# Fitting an antibody to the helix and strand of a PepSY domain

How can a binder cover oily side chains while satisfying the positive and negative charges right beside them? That is the problem posed by a helix and its neighboring strand in our target, a PepSY domain-containing protein from an unclassified Sphingomonas. Nothing here is measured: structures and binding effects alike are predicted by computer.

Target sequence: MKTLALIATGLMIAPAPARADQPGQDWISIGQAERVLHREGYRLIEIEPEDDHWEGEATRHGRTWDFRMSPKTGRIIAMEPDTD

Starting antibody Fv: VH: DVQLQESGPSLVKPSQTLSLTCSVTGDSVTDDFWSWIRKFPGNRLEYMGYVDVDGDAYYNPSLKSRISITRDTSKNQYYLDLNSVTTEDTATYYCANFSGEYWGQGTLVTVSA VL: DIVLTQSPATLSVTPGNSVSLSCRASQSVNVLLHWYQQKSHESPRLLIKYASFLESGIPSRFRGRGRGTRFRLSINSVETEDFGMYFCQQTFGDNSTFGGGTKLEIK

The two are predicted to dock like this:
Amino acid sequence: MKTLALIATGLMIAPAPARADQPGQDWISIGQAERVLHREGYRLIEIEPEDDHWEGEATRHGRTWDFRMSPKTGRIIAMEPDTD
Amino acid sequence: DVQLQESGPSLVKPSQTLSLTCSVTGDSVTDDFWSWIRKFPGNRLEYMGYVDVDGDAYYNPSLKSRISITRDTSKNQYYLDLNSVTTEDTATYYCANFSGEYWGQGTLVTVSA
Amino acid sequence: DIVLTQSPATLSVTPGNSVSLSCRASQSVNVLLHWYQQKSHESPRLLIKYASFLESGIPSRFRGRGRGTRFRLSINSVETEDFGMYFCQQTFGDNSTFGGGTKLEIK
Repeated sequence: MKTLALIATGLMIAPAPARADQPGQDWISIGQAERVLHREGYRLIEIEPEDDHWEGEATRHGRTWDFRMSPKTGRIIAMEPDTD
Repeated sequence: DVQLQESGPSLVKPSQTLSLTCSVTGDSVTDDFWSWIRKFPGNRLEYMGYVDVDGDAYYNPSLKSRISITRDTSKNQYYLDLNSVTTEDTATYYCANFSGEYWGQGTLVTVSA
Repeated sequence: DIVLTQSPATLSVTPGNSVSLSCRASQSVNVLLHWYQQKSHESPRLLIKYASFLESGIPSRFRGRGRGTRFRLSINSVETEDFGMYFCQQTFGDNSTFGGGTKLEIK
């Protein structure tokens, strides 16, 4: 991945292309995250890594929930009903 | 190690109920979602449904009028009941955890008069 | 139901060559698409979870990619043990579904 930088001597610095977030090597796997959600009764429907957490959506009893999960322990940090 | 094993009849007559048991060892049936899947002659797989950690079951809509998935937490088993079978229900039946990490060996059930 | 269409239905390959198998979903399944191998008289074996994550014990010659509606499974330098059926499965919808499968056979 190349970073493009404007030269300070009068050129506009183009912002570097954003890299997609990647899970850290010491993060729990998506499979481990799914197992945590299953134990709490949630079925995973979306997950992606953010800078400091797993983020996603899950369903339980016909309702959709937005969740955040600790990347190293799998502790559910937040679980909020998805609003219409 | 998690292990699953199907048990039940290998031959069922049309209009009867097909009843299968999945015995789970190495994990608690209350700690995951547990599925039934079948494979028809000709290598087509069909997801039948699953039971969640609360014991609530979710079914393939095409089977919803005839299927029941239940569990017995004291025996660490879960079950498939498929009512009113026809020859079209002839298949190899598998139990598996929802994520597909662990599968039973499969049991061939033939529906024939 | 979300329909998964696998192509080709049969793929003949000489060991040592590479192949790519396709799975298309009738609507987006995000990354909740998984790949299985099934050899004759065996249970399905999970290869790839969540489109791209290789399961433990699966050789690195297997690679998955895709998001949304288009997914591929690649096998670099096919070995004789790789012949058999390959299925994709989605777990995004309320009712999980499988593709019709691709038979990988020796040329």

The prefixes H: and L: mark the antibody's heavy and light chains, each numbered sequentially, and target residues have no prefix. In each round, a script makes replacements in the reference, the best design so far.

## The helix and the strand beside it

Round 1. What follows from H:D27Y + H:Y58E + L:L32D + L:Y50R? H:Asp27 forms a salt bridge with Arg35, H:Tyr58 grazes His61, and L:Leu32 rests on Ile45. L:Tyr50 covers Ile30 and Leu44 and hydrogen-bonds to Glu34.

Prediction: A large loss, with no reliable binding arrangement. Putting charges against oily side chains may contribute, as may removing the salt bridge.

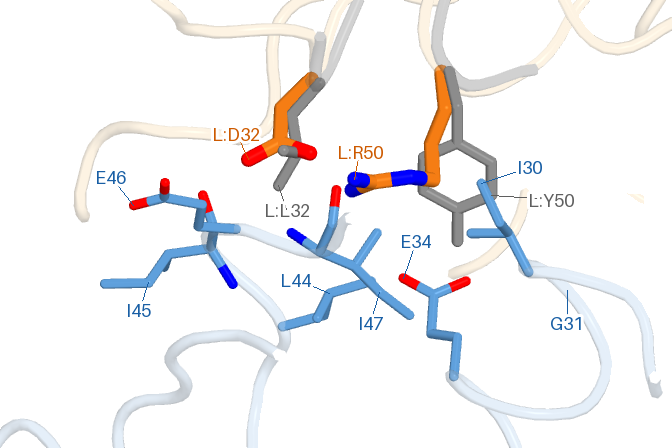
L:Y50R + L:L32D laid onto the earlier pose near Ile30, Glu34 and Ile45, with old side chains gray, new ones orange and target residues blue. Each close-up shows one of several predicted models, with close polar atoms joined by dashes; the text follows the consensus of the predictions, so the two can differ.

Round 2. H:Phe33 lies across His38, Gly41, Tyr42 and Arg43, and H:Val53 meets Arg39. How does H:F33H + H:V53I fare?

Prediction: The loss is large, and the antibody cannot be placed with confidence. The more polar histidine may be a poor substitute for phenylalanine, though isoleucine could also be responsible.

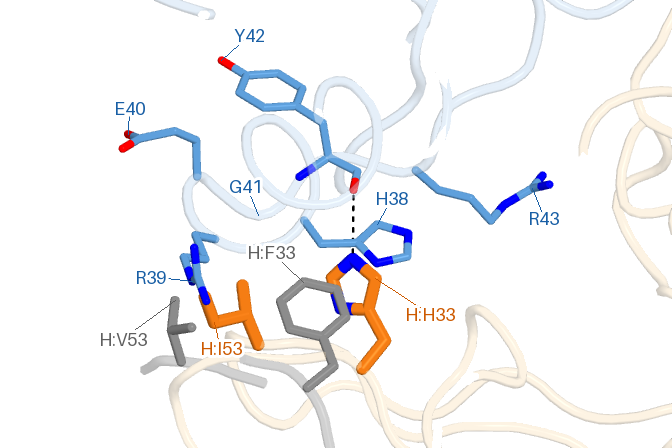
H:F33H + H:V53I beside the target stretch from His38 to Arg43.

Round 3. L:Leu32 and L:Phe92 both lean on Ile45, and the latter makes a backbone hydrogen bond with Arg43. What does L:L32N + L:F92I do?

Prediction: A gain, making this the reference. L:Asn32 still touches Ile45 and now hydrogen-bonds to its backbone, while L:Ile92 keeps the Arg43 bond. Elsewhere, L:Tyr50 bonds to the Leu44 backbone and L:Arg67 pairs with Glu46. The strand's exposed backbone probably welcomes polar partners, although neither replacement is tested alone.

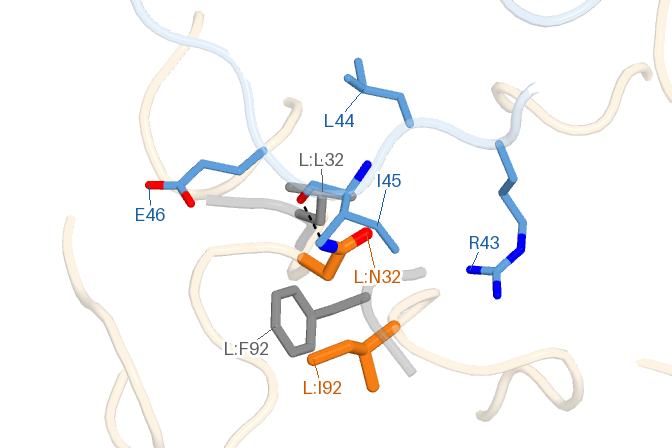
L:L32N + L:F92I along Arg43, Leu44, Ile45 and Glu46.

## Around Glu34 and Arg43

Round 4. What about H:D54E + H:F98L + H:S99E + L:Y50D? H:Asp54 engages Arg60 and His61, and H:Phe98 sits against His38 and Arg43. H:Ser99 and L:Tyr50 both hydrogen-bond to Glu34.

Prediction: No dependable complex emerges, and the loss is large. Acids replacing the partners of Glu34 plausibly repel it, and aromatic surface is removed too.

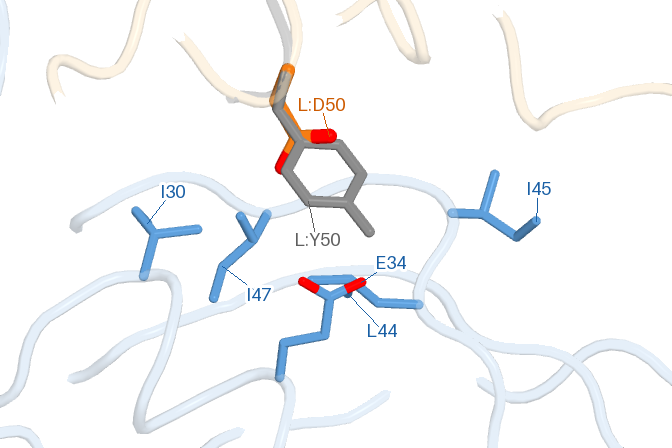
L:Y50D laid onto the earlier pose near Ile30, Glu34 and Leu44.

Round 5. L:Asn95, in CDR-L3, has no lasting contact with the target. Does L:N95H matter?

Prediction: Essentially no change, so the reference stays. Histidine finds no steady partner either, which probably explains the indifference.

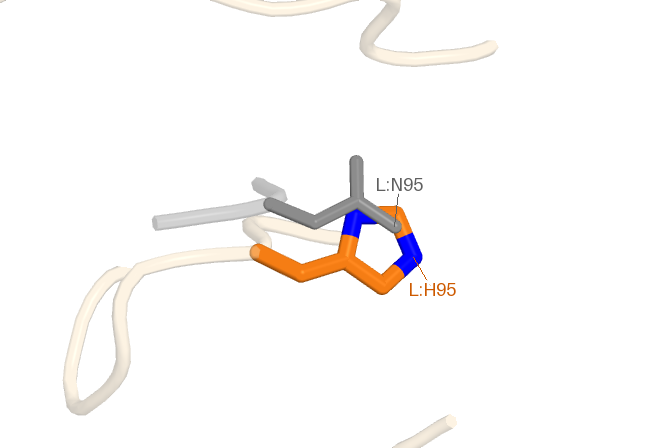
L:N95H, with no target residue near enough to draw.

Round 6. In the same loop, L:Thr91 makes a backbone hydrogen bond with Arg43. What comes of L:T91R?

Prediction: This is a gain, and it is carried forward. L:Arg91 preserves the bond and adds a salt bridge with Glu34, the likely benefit of its long, positive side chain. H:Asp31 also gains a backbone bond with Arg35, and L:Ile92 reaches Ile45. The improvement comes even though L:Arg67 leaves Glu46 and H:Glu101 approaches the like-charged Glu34.

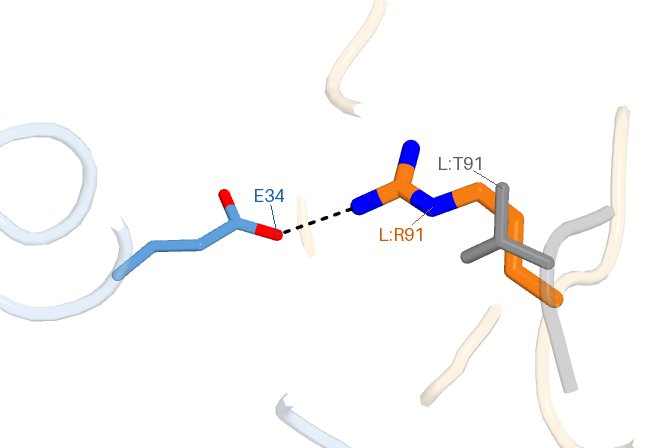
L:T91R beside Glu34.

Round 7. H:Phe33 and H:Phe98 both contact His38 and Arg43, while L:Asn32 and L:Gly93 have backbone bonds with Ile45 and Arg43, respectively. Where does H:F33I + H:F98M + L:N32E + L:G93N lead?

Prediction: To a large loss. H:Ile33 and H:Met98 retain only His38, and L:Glu32 touches Ile45 without bonding to it. L:Asn93 keeps its Arg43 bond. The missing rings and strand bond are all plausible causes.

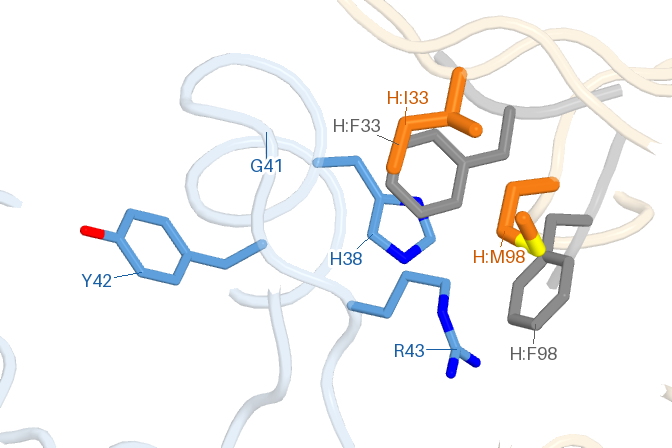
H:F33I + H:F98M with His38, Gly41, Tyr42 and Arg43.

Round 8. How does L:N30G + L:N32L + L:I92L + L:G93S compare? L:Asn30 hydrogen-bonds to Glu46 and L:Asn32 to the Ile45 backbone. L:Ile92 and L:Gly93 have backbone bonds with Arg43.

Prediction: A large loss results. All those bonds disappear, though L:Leu32 rests on Ile45. Oily contact apparently cannot make up for the polar network along this strand.

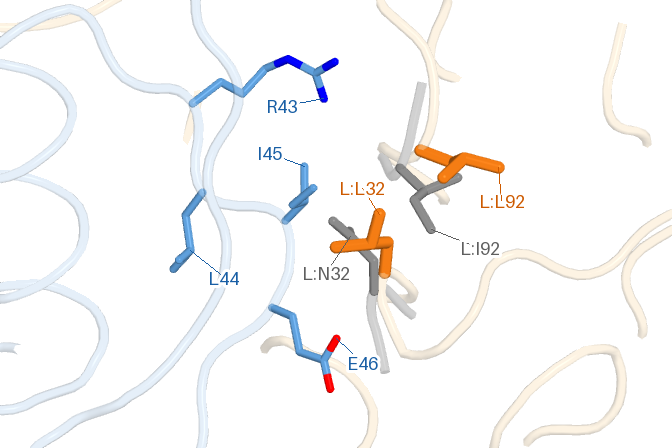
L:N32L + L:I92L beside the target stretch from Arg43 to Glu46.

## The heavy-chain loops at the helix end

Round 9. H:Tyr50 hydrogen-bonds to Arg43, and H:Phe98 presses against His38 and Arg43. What happens with H:Y50I + H:F98M?

Prediction: A loss. H:Met98 keeps the same partners, but H:Ile50, lacking a hydroxyl, only brushes Arg43, and H:Asp32 loses its bond to His38. The lost bonds may matter, as may exchanging a flat ring for a flexible chain.

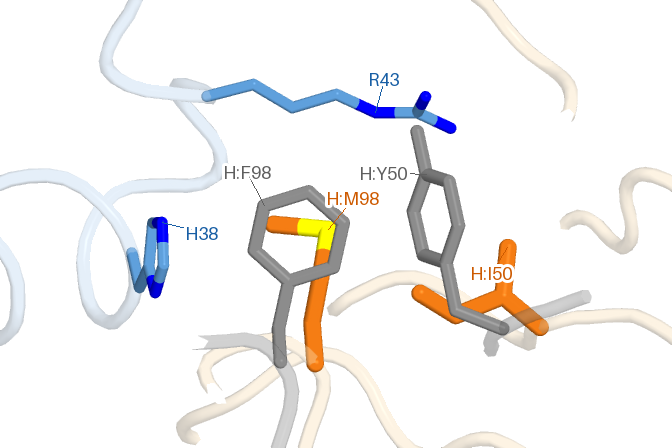
H:Y50I + H:F98M near His38 and Arg43.

Round 10. H:Asp54 now only skims Arg60 and His61. What is the effect of H:D54E?

Prediction: About level, and the reference is retained. The longer glutamate forms a salt bridge with Arg60 and a hydrogen bond with His61. Competition from water may leave such contacts with little net value.

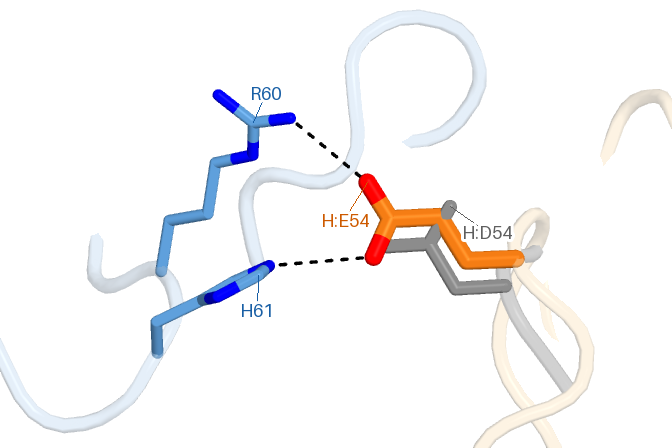
H:D54E with Arg60 and His61.

Round 11. Next door, H:Val53 lightly touches His38, Arg39 and Gly41. What does H:V53L bring?

Prediction: It brings a large loss. Leucine settles against Arg39, Glu40 and Gly41, and contacts appear elsewhere, although H:Asp31 loses its backbone bond with Arg35. The contacts do not readily explain so great a cost.

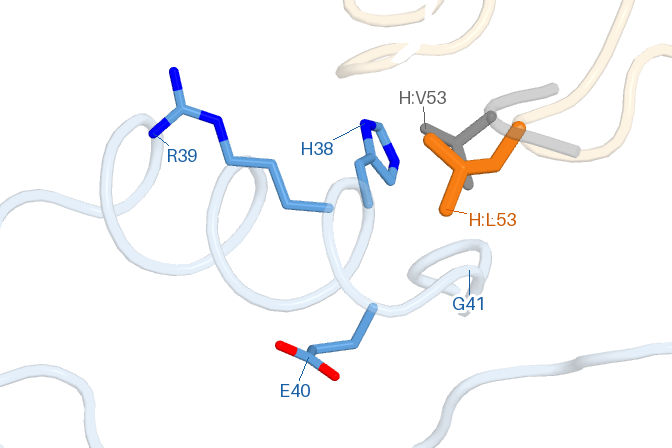
H:V53L near His38, Arg39, Glu40 and Gly41.

Round 12. H:Asp32 pairs with Arg35 and hydrogen-bonds to His38, while H:Ser99 bonds to Glu34. How does H:D32L + H:S99N turn out?

Prediction: The design takes a large loss. H:Asn99 keeps the Glu34 bond, but H:Leu32 merely rests on Arg35. Removing the acid beside this basic stretch of helix seems the likelier cause.

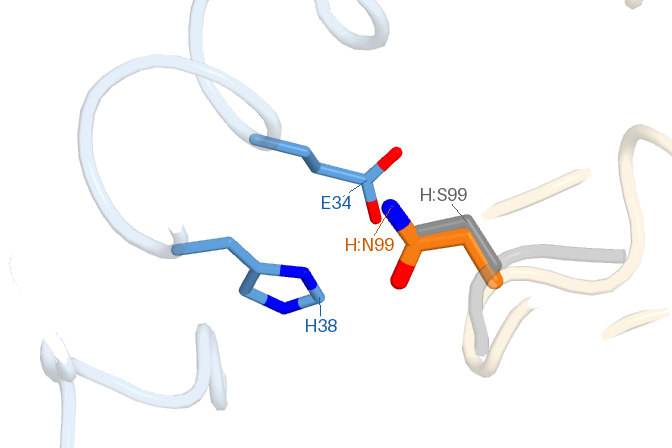
H:S99N beside Glu34 and His38.

Round 13. What results from H:V53Y + L:N32I + L:G93Q + L:D94Q? H:Val53 grazes the helix end, and L:Asn32 bonds to the Ile45 backbone. L:Gly93 has a backbone bond with Arg43, and L:Asp94 a salt bridge to it.

Prediction: A large loss, without a trustworthy pose to inspect. Added bulk at H:53 and the removal of polar partners for the strand could each contribute.

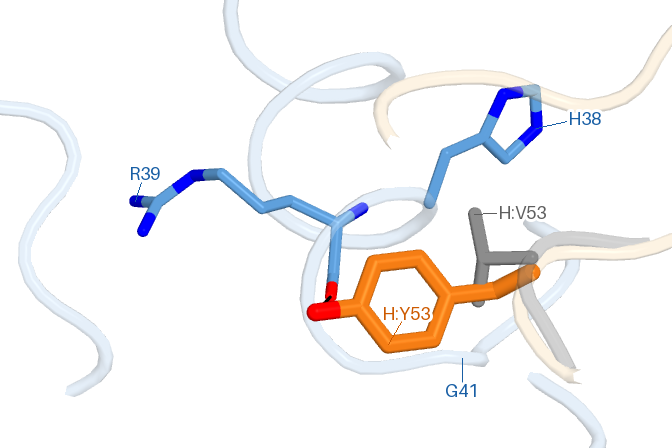
H:V53Y near His38, Arg39 and Gly41.

## His38 and the helix face

Round 14. H:Thr30 has no steady partner, H:Asp54 skims Arg60 and His61, H:Phe98 meets His38 and Arg43, and L:Gly93 has a backbone bond with Arg43. What about H:T30A + H:D54E + H:F98Y + L:G93T?

Prediction: A gain, and all four enter the reference. H:Tyr98 and L:Thr93 preserve the old contacts, H:Glu54 bonds to His61, and H:Ala30 remains unengaged. H:Asp32 and H:Val53 add packing on the helix and H:Glu101 no longer crowds Glu34, though H:Tyr50 loses its Arg43 bond. A closer fit with less repulsion may explain the gain, but no single replacement can claim it.

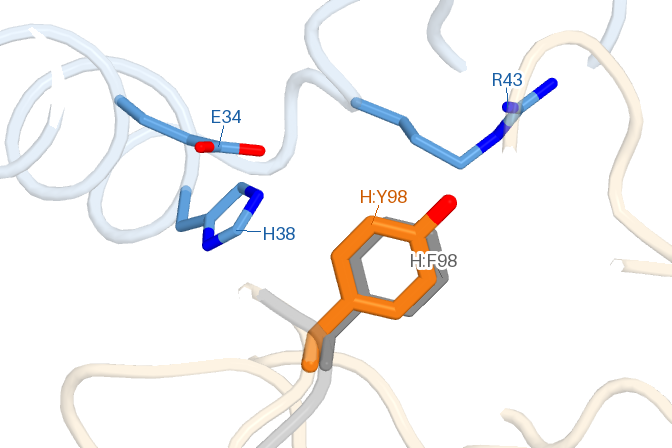
H:F98Y with Glu34, His38 and Arg43.

Round 15. H:Phe33 still spans His38, Gly41, Tyr42 and Arg43. What does H:F33V do on its own?

Prediction: The loss is large. Valine reaches only His38, and L:Arg91 and L:Ile92 lose their backbone bonds with Arg43. The broad ring probably helps seat both chains, consistent with rounds 2 and 7.

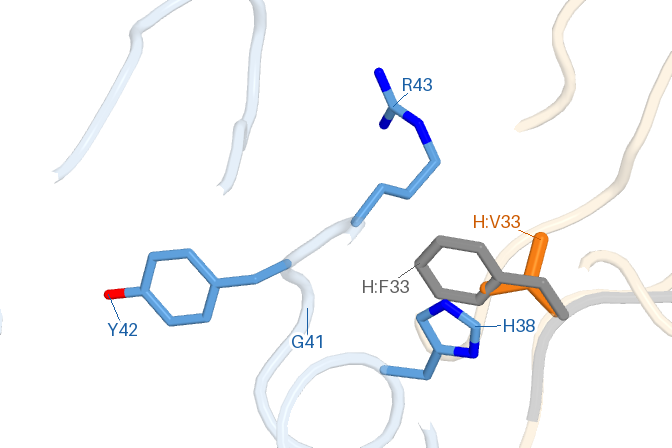
H:F33V with His38, Gly41, Tyr42 and Arg43.

Round 16. H:Ser99 bonds to Glu34, H:Glu101 brushes Gly31, L:Val31 touches Glu46, and L:Phe53 covers Ile30 and Pro49. How does H:S99F + H:E101K + L:V31I + L:F53D fare?

Prediction: It suffers a large loss. H:Phe99 lies against Ile30, Gly31 and Glu34 without a hydrogen bond, and H:Lys101 has no steady partner. L:Ile31 keeps Glu46, while L:Asp53 retains only Ile30. Covering an acid with an oily ring, and an oily patch with an acid, may both be costly.

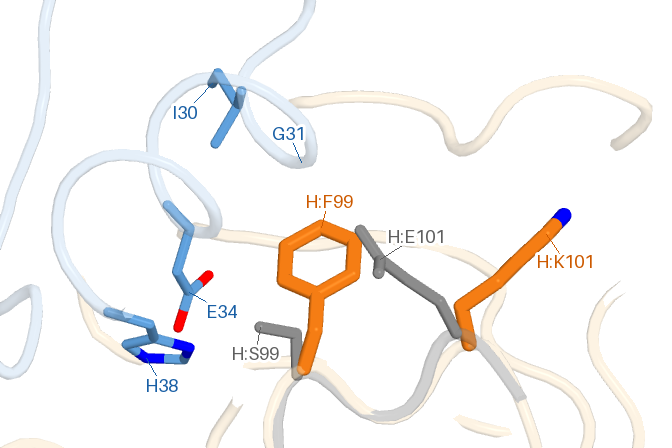
H:S99F + H:E101K near Ile30, Gly31, Glu34 and His38.

Round 17. What follows from H:Y98F + H:E101D + L:N32L + L:I92L? H:Tyr98 contacts His38 and Arg43, H:Glu101 brushes Gly31, L:Asn32 bonds to the Ile45 backbone, and L:Ile92 engages Arg43 and Ile45.

Prediction: A large loss. H:Phe98 keeps its partners, H:Asp101 grazes Arg35, and L:Leu92 retains only the Arg43 bond. L:Leu32 touches Ile45 without bonding, while L:Asn30 and L:Val31 let go of Glu46. As in round 8, a loosened hold on the strand is a likely cause.

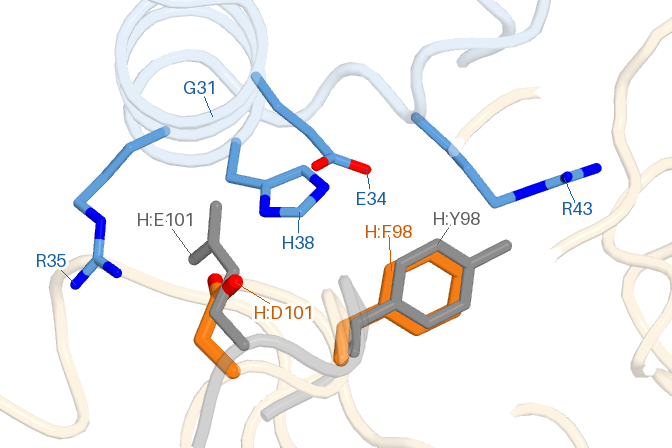
H:Y98F + H:E101D near Gly31, Arg35, His38 and Arg43.

## The whole interface

The best design comes from round 14 and represents a large predicted gain over the start, with a confidently modelled interface. It carries H:T30A + H:D54E + H:F98Y + L:L32N + L:T91R + L:F92I + L:G93T.

Final sequence: VH: DVQLQESGPSLVKPSQTLSLTCSVTGDSVADDFWSWIRKFPGNRLEYMGYVDVEGDAYYNPSLKSRISITRDTSKNQYYLDLNSVTTEDTATYYCANYSGEYWGQGTLVTVSA VL: DIVLTQSPATLSVTPGNSVSLSCRASQSVNVNLHWYQQKSHESPRLLIKYASFLESGIPSRFRGRGRGTRFRLSINSVETEDFGMYFCQQRITDNSTFGGGTKLEIK

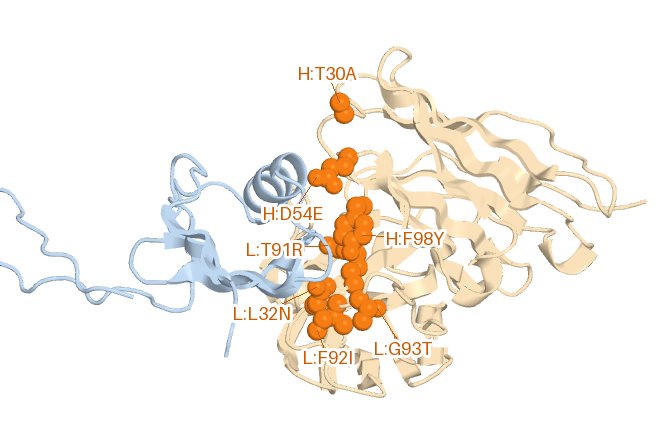
The final complex, with the target pale blue, the binder pale orange and side chains that differ from the start as orange spheres.

What does this target want? Around His38 and Arg43, the predictions favor aromatic rings: phenylalanine at H:33 and, less certainly, tyrosine or phenylalanine at H:98. Along the helix they favor complementary charges, with L:Arg91 facing Glu34 and H:Asp27 and H:Asp32 near Arg35. H:Ser99 and L:Tyr50 supply hydrogen bonds to Glu34, while L:Tyr50 and L:Phe53 cover Ile30.

Along the strand, they favor polar partners: L:Asn32 for the Ile45 backbone, L:Asn30 for Glu46, and L:Asp94 for Arg43, supported by backbone bonds at L:91 to L:93. Only the preferences for H:Phe33, H:Val53 and L:Arg91 rest on single replacements; the others are inferred from combinations and contacts.

The predictions argue against shrinking H:Phe33, enlarging H:Val53, placing acids beside Glu34, or trading the strand's hydrogen bonds for oily contact.